Researcher: The target is a DinB-like domain-containing protein from Comamonadaceae, possibly just one domain of it, and the binder is a nanobody.

Target: MPDPQGGGGHHNARMTERATFGITALRYAGAHIVEAMMGLVDAAHARWDVLPAPTRVNEVVDHLVEGDTVITLFPDEDGGWAPGPEVKVDVLAEGVETLALAEESPGRRLHDLPRF

Starting binder: QVQLQESGGGLVQAGGSLRLSCAASGTTISSISMGWYRQAPGKQREWVAGIKRSGELVYADFVKGRFTISRDNAKNTVFLQMNSLKPEDTAVYYCNRFNQFGPSTDGPWGKGTQVTVSS

Predicted complex (target, then binder):
């Protein structure tokens, strides 16, 4: 159930506004993504409201199901990060929820993100 | 050591235009990414636009299409052309180094240049 906290003037008004998160890296166990390095993106999309931290895949999926936006962020030449494709939920054959990209392009695929 | 001098602000009616300048000394702006920031009274300073070392231009969502960042490497100067100004653009504008999603810019900050847009 979405948290109705918030209102105008805050990043986090669940009743009328969605949050945007950014993933900078992935952790795998074997072939499976198990965690993402995810932070809360500020409204201007140039800084973090919450710096990236290890986040379990099921928590990332929960945000996506609740209607939040999750984007990828890829390393940039200036030591920063460039926004990439949006993340979506994907379902493996055994019914396990995982992450995929809404669209892919060379060098900006999900597996092109750094591992941690 | 690094000094940044913003200019070109002023009072303008809504829909008007201004061109801001940022003269830098003690650093070579062509070798780093530079950005414009703004701060309205009672609000945190926010990023407006950036020009990457490569020359790539990036803009905050709220200003894309109305503002254009550029630089003149020979004059060690960065510019912000602001068109279609709105009252909510009223703020003190600052330039500084820019690093998209990277480490925060600690300064030094110039005095800024005041932009006031009247309705």
């Amino acid at each position: 159930m979405p948290d109705p906290q918030g209102g105008g003037g805050h990043h986090n008004a669940r009743m009328t506004e969605r949050a945007t998160f950014g993933i900078t890296a992935l952790r795998y166990a074997g072939a499976h993504i198990v965690e993402a390095m995810m932070g809360l993106v500020d409204a201007a999309h140039a800084r973090w409201d919450v710096l990236p931290a290890p986040t379990r895949v099921n928590e990332v999926v929960d945000h996506l199901v609740e209607g939040d936006t999750v984007i990828t962020l890829f390393p940039d030449e200036d030591g920063g990060w460039a926004p990439g494709p949006e993340v979506k939920v994907d379902v493996l054959a055994e019914g396990v929820e995982t992450l995929a990209l809404a669209e892919e392009s060379p060098g900006r695929r999900l597996h092109d993100l750094p591992r941690f | 050591q690094v000094q940044l001098q913003e200019s070109g602000g002023g009072l303008v009616q809504a829909g008007g235009s201004l061109r801001l300048s940022c003269a830098a000394s003690g650093t070579t702006i062509s070798s780093i990414s530079m950005g414009w920031y703004r701060q309205a009274p009672g609000k945190q300073r926010e990023w407006v636009a950036g020009i990457k070392r490569s020359g790539e231009l990036v803009y905050a969502d709220f200003v894309k299409g109305r503002f254009t960042i550029s630089r003149d490497n020979a004059k060690n100067t960065v510019f912000l052309q602001m068109n279609s100004l709105k009252p909510e653009d009223t703020a003190v504008y600052y330039c500084n180094r820019f690093n998209q999603f990277g480490p925060s810019t600690d300064g030094p900050w110039g005095k800024g240049t005041q932009v006031t847009v009247s309705s």

Where is the site?

Modeller: It spans two mostly strand segments of the target, Val41 to Trp48 and Leu73 to Pro83, the second including an acidic stretch, Asp76, Glu77 and Asp78. Numbering is sequential along each chain, with no antibody scheme. All structures and binding changes here come from a prediction model's assessment of each interface, not from measurement.

Researcher: Take the binder's Phe98 to Trp with Phe101 to Gln, both in CDR3. Is predicted binding up, down or flat?

Modeller: Far down, with no reliable pose. Phe98 only grazes the target, but Phe101 nestles among the target's Val41, His45 to Trp48, Leu73, Trp81 and Pro83. Polar glutamine probably suits that largely hydrophobic patch poorly, though either edit could be responsible.

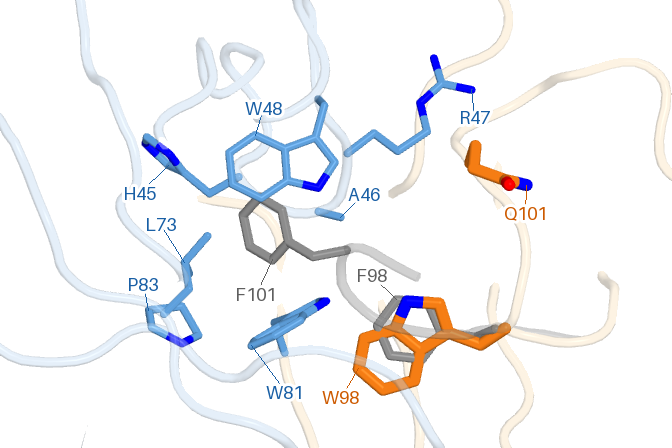
Phe98 to Trp and Phe101 to Gln, overlaid on the earlier pose near target Ala46 and Trp81, with old side chains gray, new ones orange and target residues blue. The close-ups each come from a single predicted structure, whose polar contacts are dashed; the text counts only contacts that most of the models share.

Researcher: Could Arg53 to Ser in CDR2, with Asn99 to Arg in CDR3, cost the binder some grip?

Modeller: No, the predicted grip tightens, making this the best design so far. Position 53 trades a salt bridge with target Asp78 for a hydrogen bond to Glu77. Asn99 made only glancing contact, whereas Arg99 bonds to Asp78's backbone and lies against Asp78 and Gly79. The binder's Ser33 lets go of Asp78, its Arg97 forms a salt bridge there, and its Asp61 engages target Ala44. Neither edit can take sole credit.

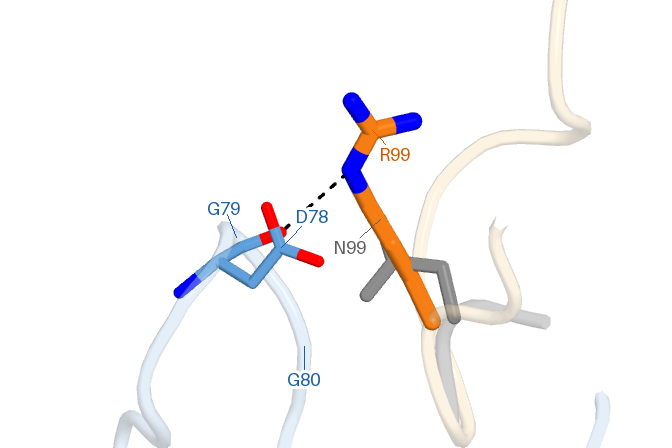
Asn99 to Arg, beside target Asp78, Gly79 and Gly80.

Researcher: Keeping both, is a variant with Phe98 to Leu and Phe101 to Arg predicted to bind more strongly?

Modeller: No, far more weakly, without a dependable pose. Phe98 again has little contact to lose, so I suspect the charge replacing Phe101's ring among hydrophobic neighbours, though the edits aren't separated.

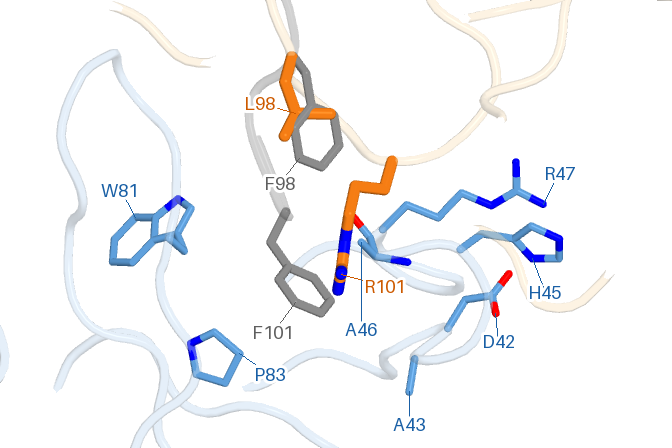
Phe98 to Leu and Phe101 to Arg, overlaid on the earlier pose near target Ala46, Arg47 and Trp81.

Researcher: After Phe101 to Tyr alone, does the binder bind more or less avidly?

Modeller: More avidly, the model suggests, and this becomes the best design so far. Tyrosine keeps the same packing and the hydrogen bonds from its backbone to target Ala46 and Trp48. The aromatic ring is preserved, but no new contact explains the gain.

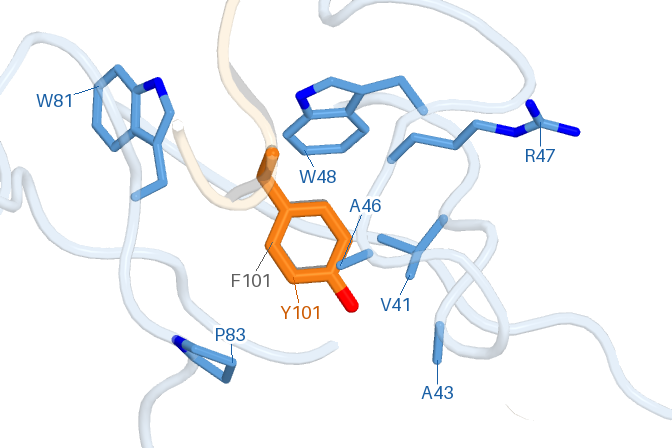
Phe101 to Tyr, among target Val41, Ala46, Trp48 and Trp81.

Researcher: With Tyr101 kept, what about Lys52 to Leu in CDR2 and Gly102 to Arg in CDR3: up, down or flat?

Modeller: Predicted binding is down. Lys52's salt bridge with target Asp76 disappears, and leucine merely brushes Ala46. Arg102 gains a hydrogen bond to the target's Gly79 backbone, while nearby contacts reshuffle. The lost charge pair may outweigh that gain, but neither edit is isolated.

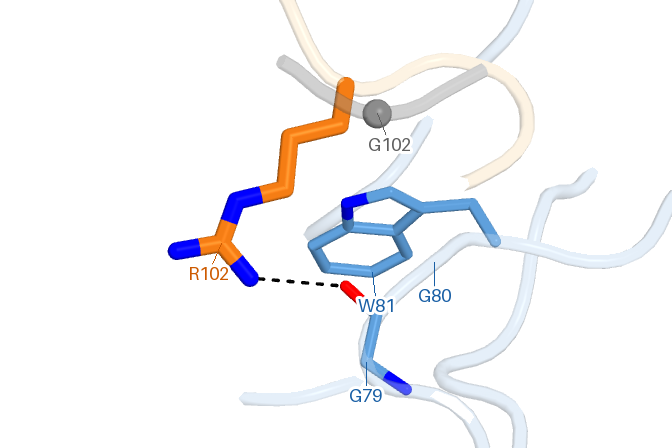
Gly102 to Arg, beside target Gly79, Gly80 and Trp81.

Researcher: Could Tyr59 to Asp in CDR2, with Gln100 to Asn in CDR3, loosen the grip?

Modeller: Yes, the modelled grip loosens drastically, leaving no credible pose. Tyr59 has no lasting target contact, while Gln100 pairs backbone to backbone with target Trp81 and rests on Pro83. Shortening it might disturb that fit, or the added negative charge might be unwelcome near an acidic site.

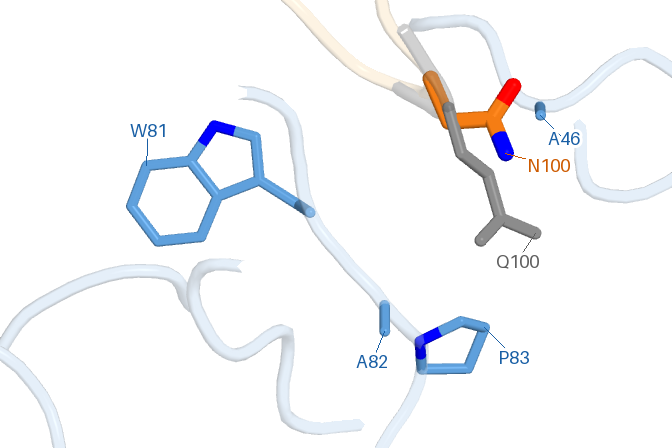
Gln100 to Asn, near target Trp81, Ala82 and Pro83.

Researcher: Is the Tyr101 to Gly variant predicted to bind more strongly?

Modeller: No, much more weakly, and its placement is uncertain. Glycine could still make the backbone hydrogen bonds, but has no side chain to set against the target's Val41, Leu73 and Trp81. That packing seems essential, and extra loop flexibility may hurt too.

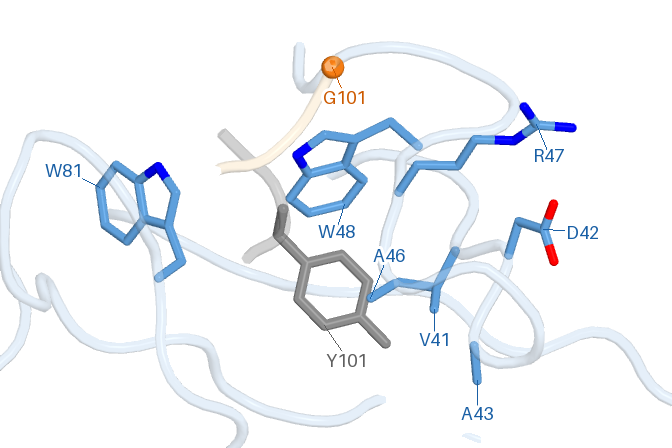
Tyr101 to Gly, overlaid on the earlier pose near target Val41, Trp48 and Trp81.

Researcher: After Arg97 to Tyr in CDR3, is binding more or less avid?

Modeller: Less avid, by prediction. The salt bridge to target Asp78 goes, and neutral tyrosine finds no stable partner. The binder's Ser33 switches from Glu77 to Asp78, and its Ser53 loses a backbone bond to Glu77. Positive charge probably suits this acidic loop better.

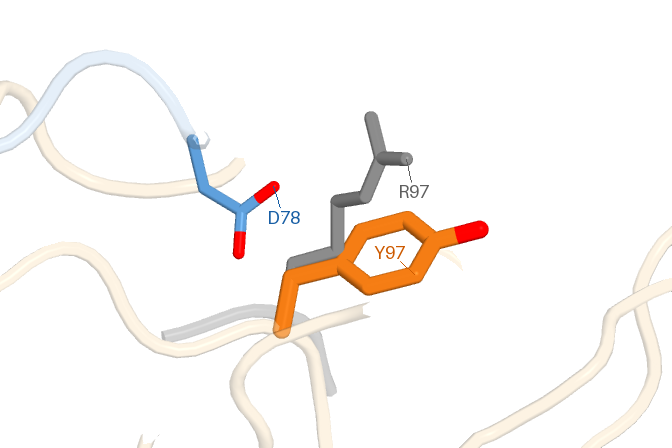
Arg97 to Tyr, near target Asp78.

Researcher: Up, down or flat for Ser31 to His in CDR1, with Gln100 to Leu?

Modeller: Sharply down in the prediction, with no trustworthy pose. Ser31 only skims target Glu77, while Gln100 adjoins Trp81 and Pro83. Branched, nonpolar leucine may fit badly there, but histidine's bulk could also contribute.

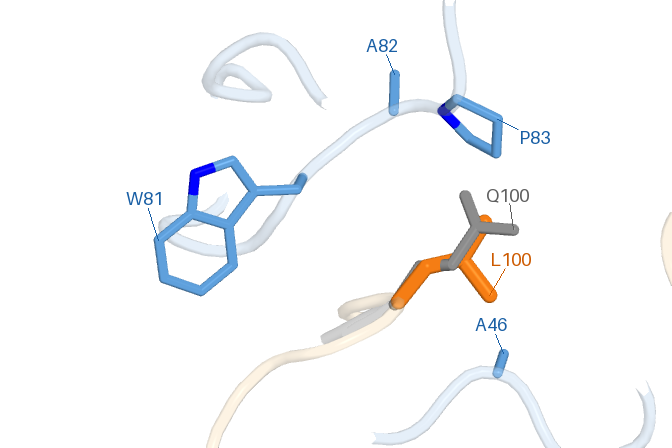
Gln100 to Leu, near target Trp81, Ala82 and Pro83.

Researcher: Could Ser53 to Lys with Tyr101 to Ile cost some grip?

Modeller: Yes, a great deal by prediction, and no clear pose emerges. Ser53's hydrogen bonds to target Glu77 and Tyr101's packing are both at stake. Isoleucine is hydrophobic, but may be too short and branched to replace a ring. Lysine's share is unknown.

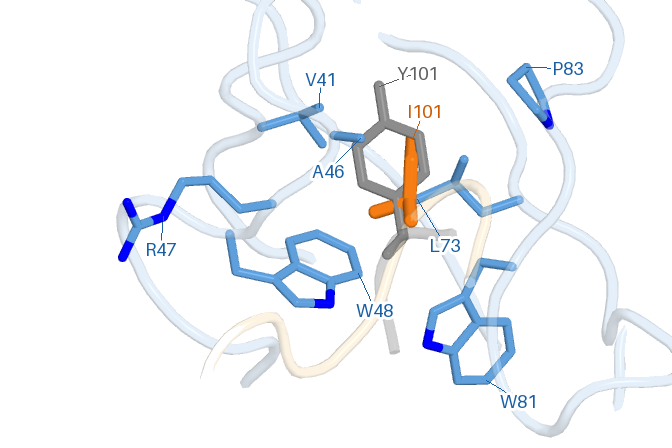
Tyr101 to Ile, near target Val41, Leu73 and Trp81.

Researcher: Is a variant with Arg97 to Tyr and Tyr101 to Met predicted to bind more strongly?

Modeller: No, more weakly. Methionine keeps the backbone bonds and most of the packing, losing target Pro83 but adding His45 and Trp48, perhaps because it is long and flexible. The Asp78 salt bridge is gone again. Since Arg97 to Tyr is unfavorable alone, methionine's own effect is unclear.

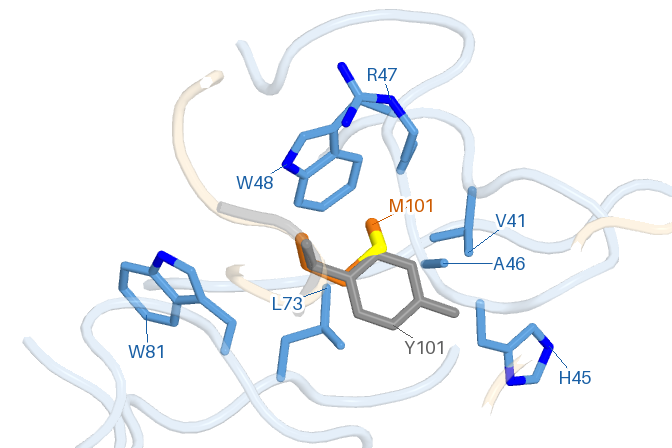
Tyr101 to Met, among target Val41, His45, Trp48 and Trp81.

Researcher: After Arg99 to His with Gln100 to Tyr, is binding more or less avid?

Modeller: Far less avid, the model suggests, with no convincing pose. Arg99 bonds to the target's Asp78 backbone and Gln100 to Trp81's. Two rings in place of flexible side chains may distort this part of CDR3, though I can't divide the blame.

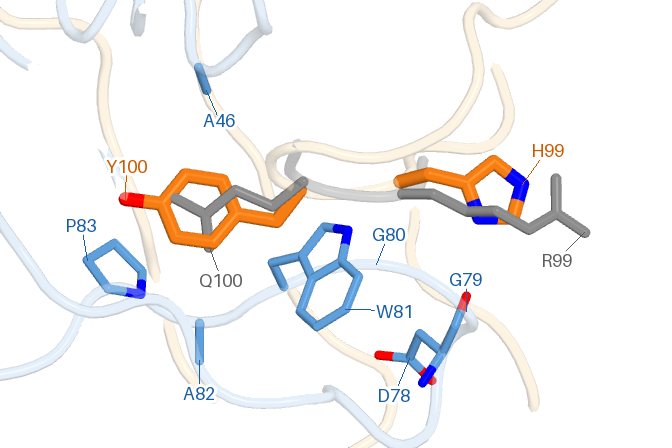
Arg99 to His and Gln100 to Tyr, near target Asp78 to Pro83.

Researcher: Gln100 to Ile with Tyr101 to Met: up, down or flat?

Modeller: Predicted binding is far down, and the pose is unresolved. Met101 holds a pose in its other pairing, so suspicion falls on Ile100. Branching next to the backbone could hinder its hydrogen bond with target Trp81.

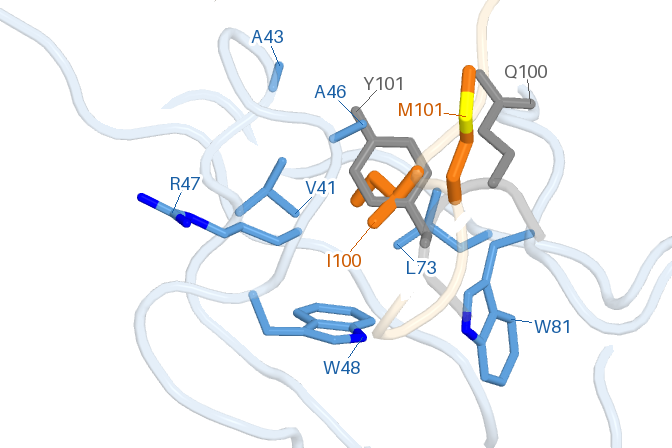
Gln100 to Ile and Tyr101 to Met, near target Ala46, Trp48 and Trp81.

Researcher: Could Ser53 to His weaken the grip?

Modeller: Yes, the computed grip loosens. Histidine keeps the backbone bond to target Glu77 but only leans on that residue, where serine makes a further hydrogen bond. A small hydroxyl seems the better match for this acidic loop.

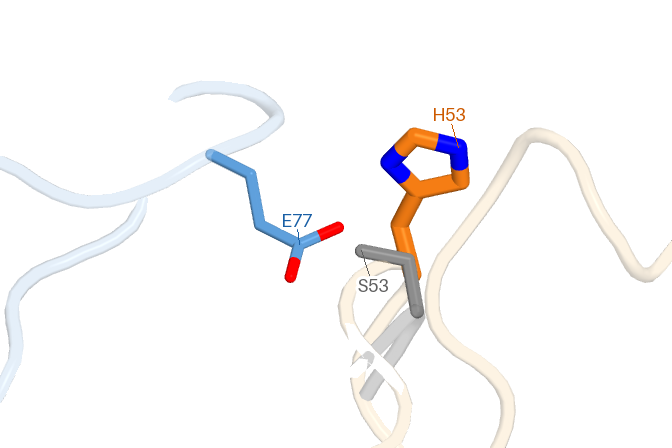
Ser53 to His, beside target Glu77.

Researcher: Is the Gly102 to Trp variant predicted to bind more strongly?

Modeller: No, far more weakly, with no reliable placement. Gly102 lightly touches the target's Gly79 to Trp81. Flexible arginine retains a pose at this position, so tryptophan's rigid bulk may be the difficulty.

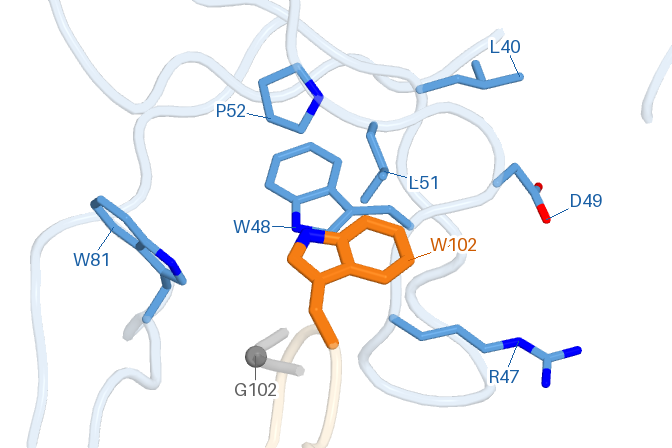
Gly102 to Trp, overlaid on the earlier pose near target Arg47, Trp48 and Trp81.

Researcher: After Tyr101 to Val, is binding more or less avid?

Modeller: Much less avid in the model, which settles on no pose. Valine probably can't span the target's patch from Val41 to Trp81 and Pro83. Hydrophobicity without reach appears insufficient.

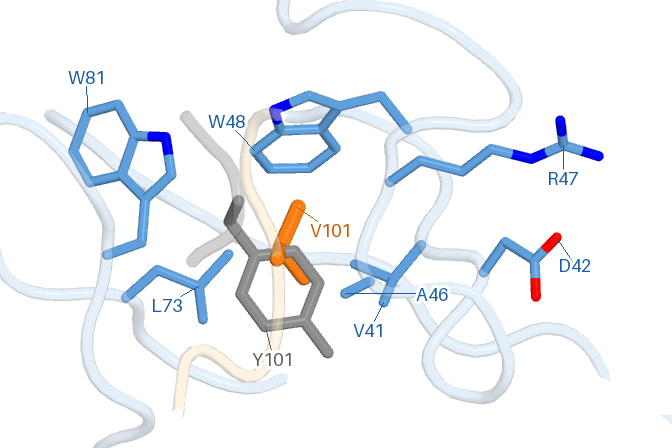
Tyr101 to Val, near target Val41, Leu73 and Trp81.

Researcher: And Ser33 to Ala in CDR1: up, down or flat?

Modeller: Up, by prediction, so the edit is kept. Serine's hydrogen bond to target Glu77 gives way to alanine's packing and backbone bond with Asp78. The binder's Ser53 also shifts its bonds to Asp78, while Arg97's salt bridge is lost. Removing the hydroxyl may let the acidic loop settle more snugly.

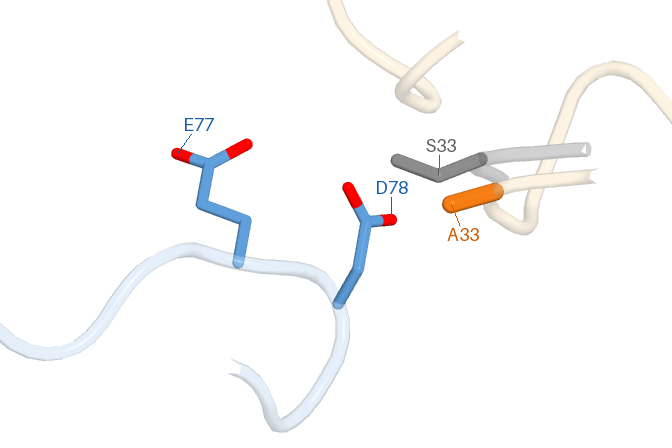
Ser33 to Ala, beside target Glu77 and Asp78.

Researcher: Which design is best overall?

Modeller: That one, carrying Ser33 to Ala, Arg53 to Ser, Asn99 to Arg and Phe101 to Tyr. It is predicted to bind far better than the start, with a confidently modelled interface.

Final binder: QVQLQESGGGLVQAGGSLRLSCAASGTTISSIAMGWYRQAPGKQREWVAGIKSSGELVYADFVKGRFTISRDNAKNTVFLQMNSLKPEDTAVYYCNRFRQYGPSTDGPWGKGTQVTVSS

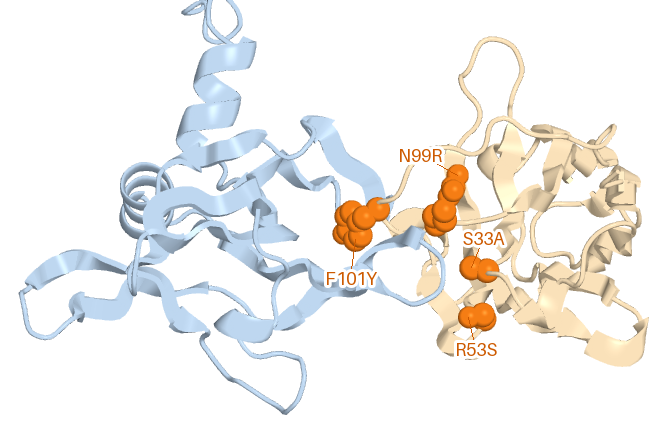
The whole final complex, with the target pale blue, the binder pale orange and side chains that differ from the start as orange spheres.

Researcher: So what does this target want from a binder?

Modeller: The predictions favor an aromatic anchor at binder position 101, preferably tyrosine, against the target's Val41, Leu73, Trp81 and Pro83, with its backbone bonded to Ala46 and Trp48. They favor keeping Gln100 beside target Trp81, although every replacement comes with a second edit. The binder's framework Trp47 and Asp61 add contacts along target Ala44 to Ala46.

At the acidic loop, they favor small binder residues, Ala33 and Ser53, against Asp78, with positive ones nearby: Lys52 pairing with Asp76, and Arg99 lying on Gly79. Arginine also beats tyrosine at binder position 97, though its salt bridge is absent from the final model.

The clearest things to avoid in the binder are glycine or valine at 101, tryptophan at 102 and histidine at 53. Glutamine, arginine and isoleucine at 101 also look unfavorable, but only on the evidence of paired edits.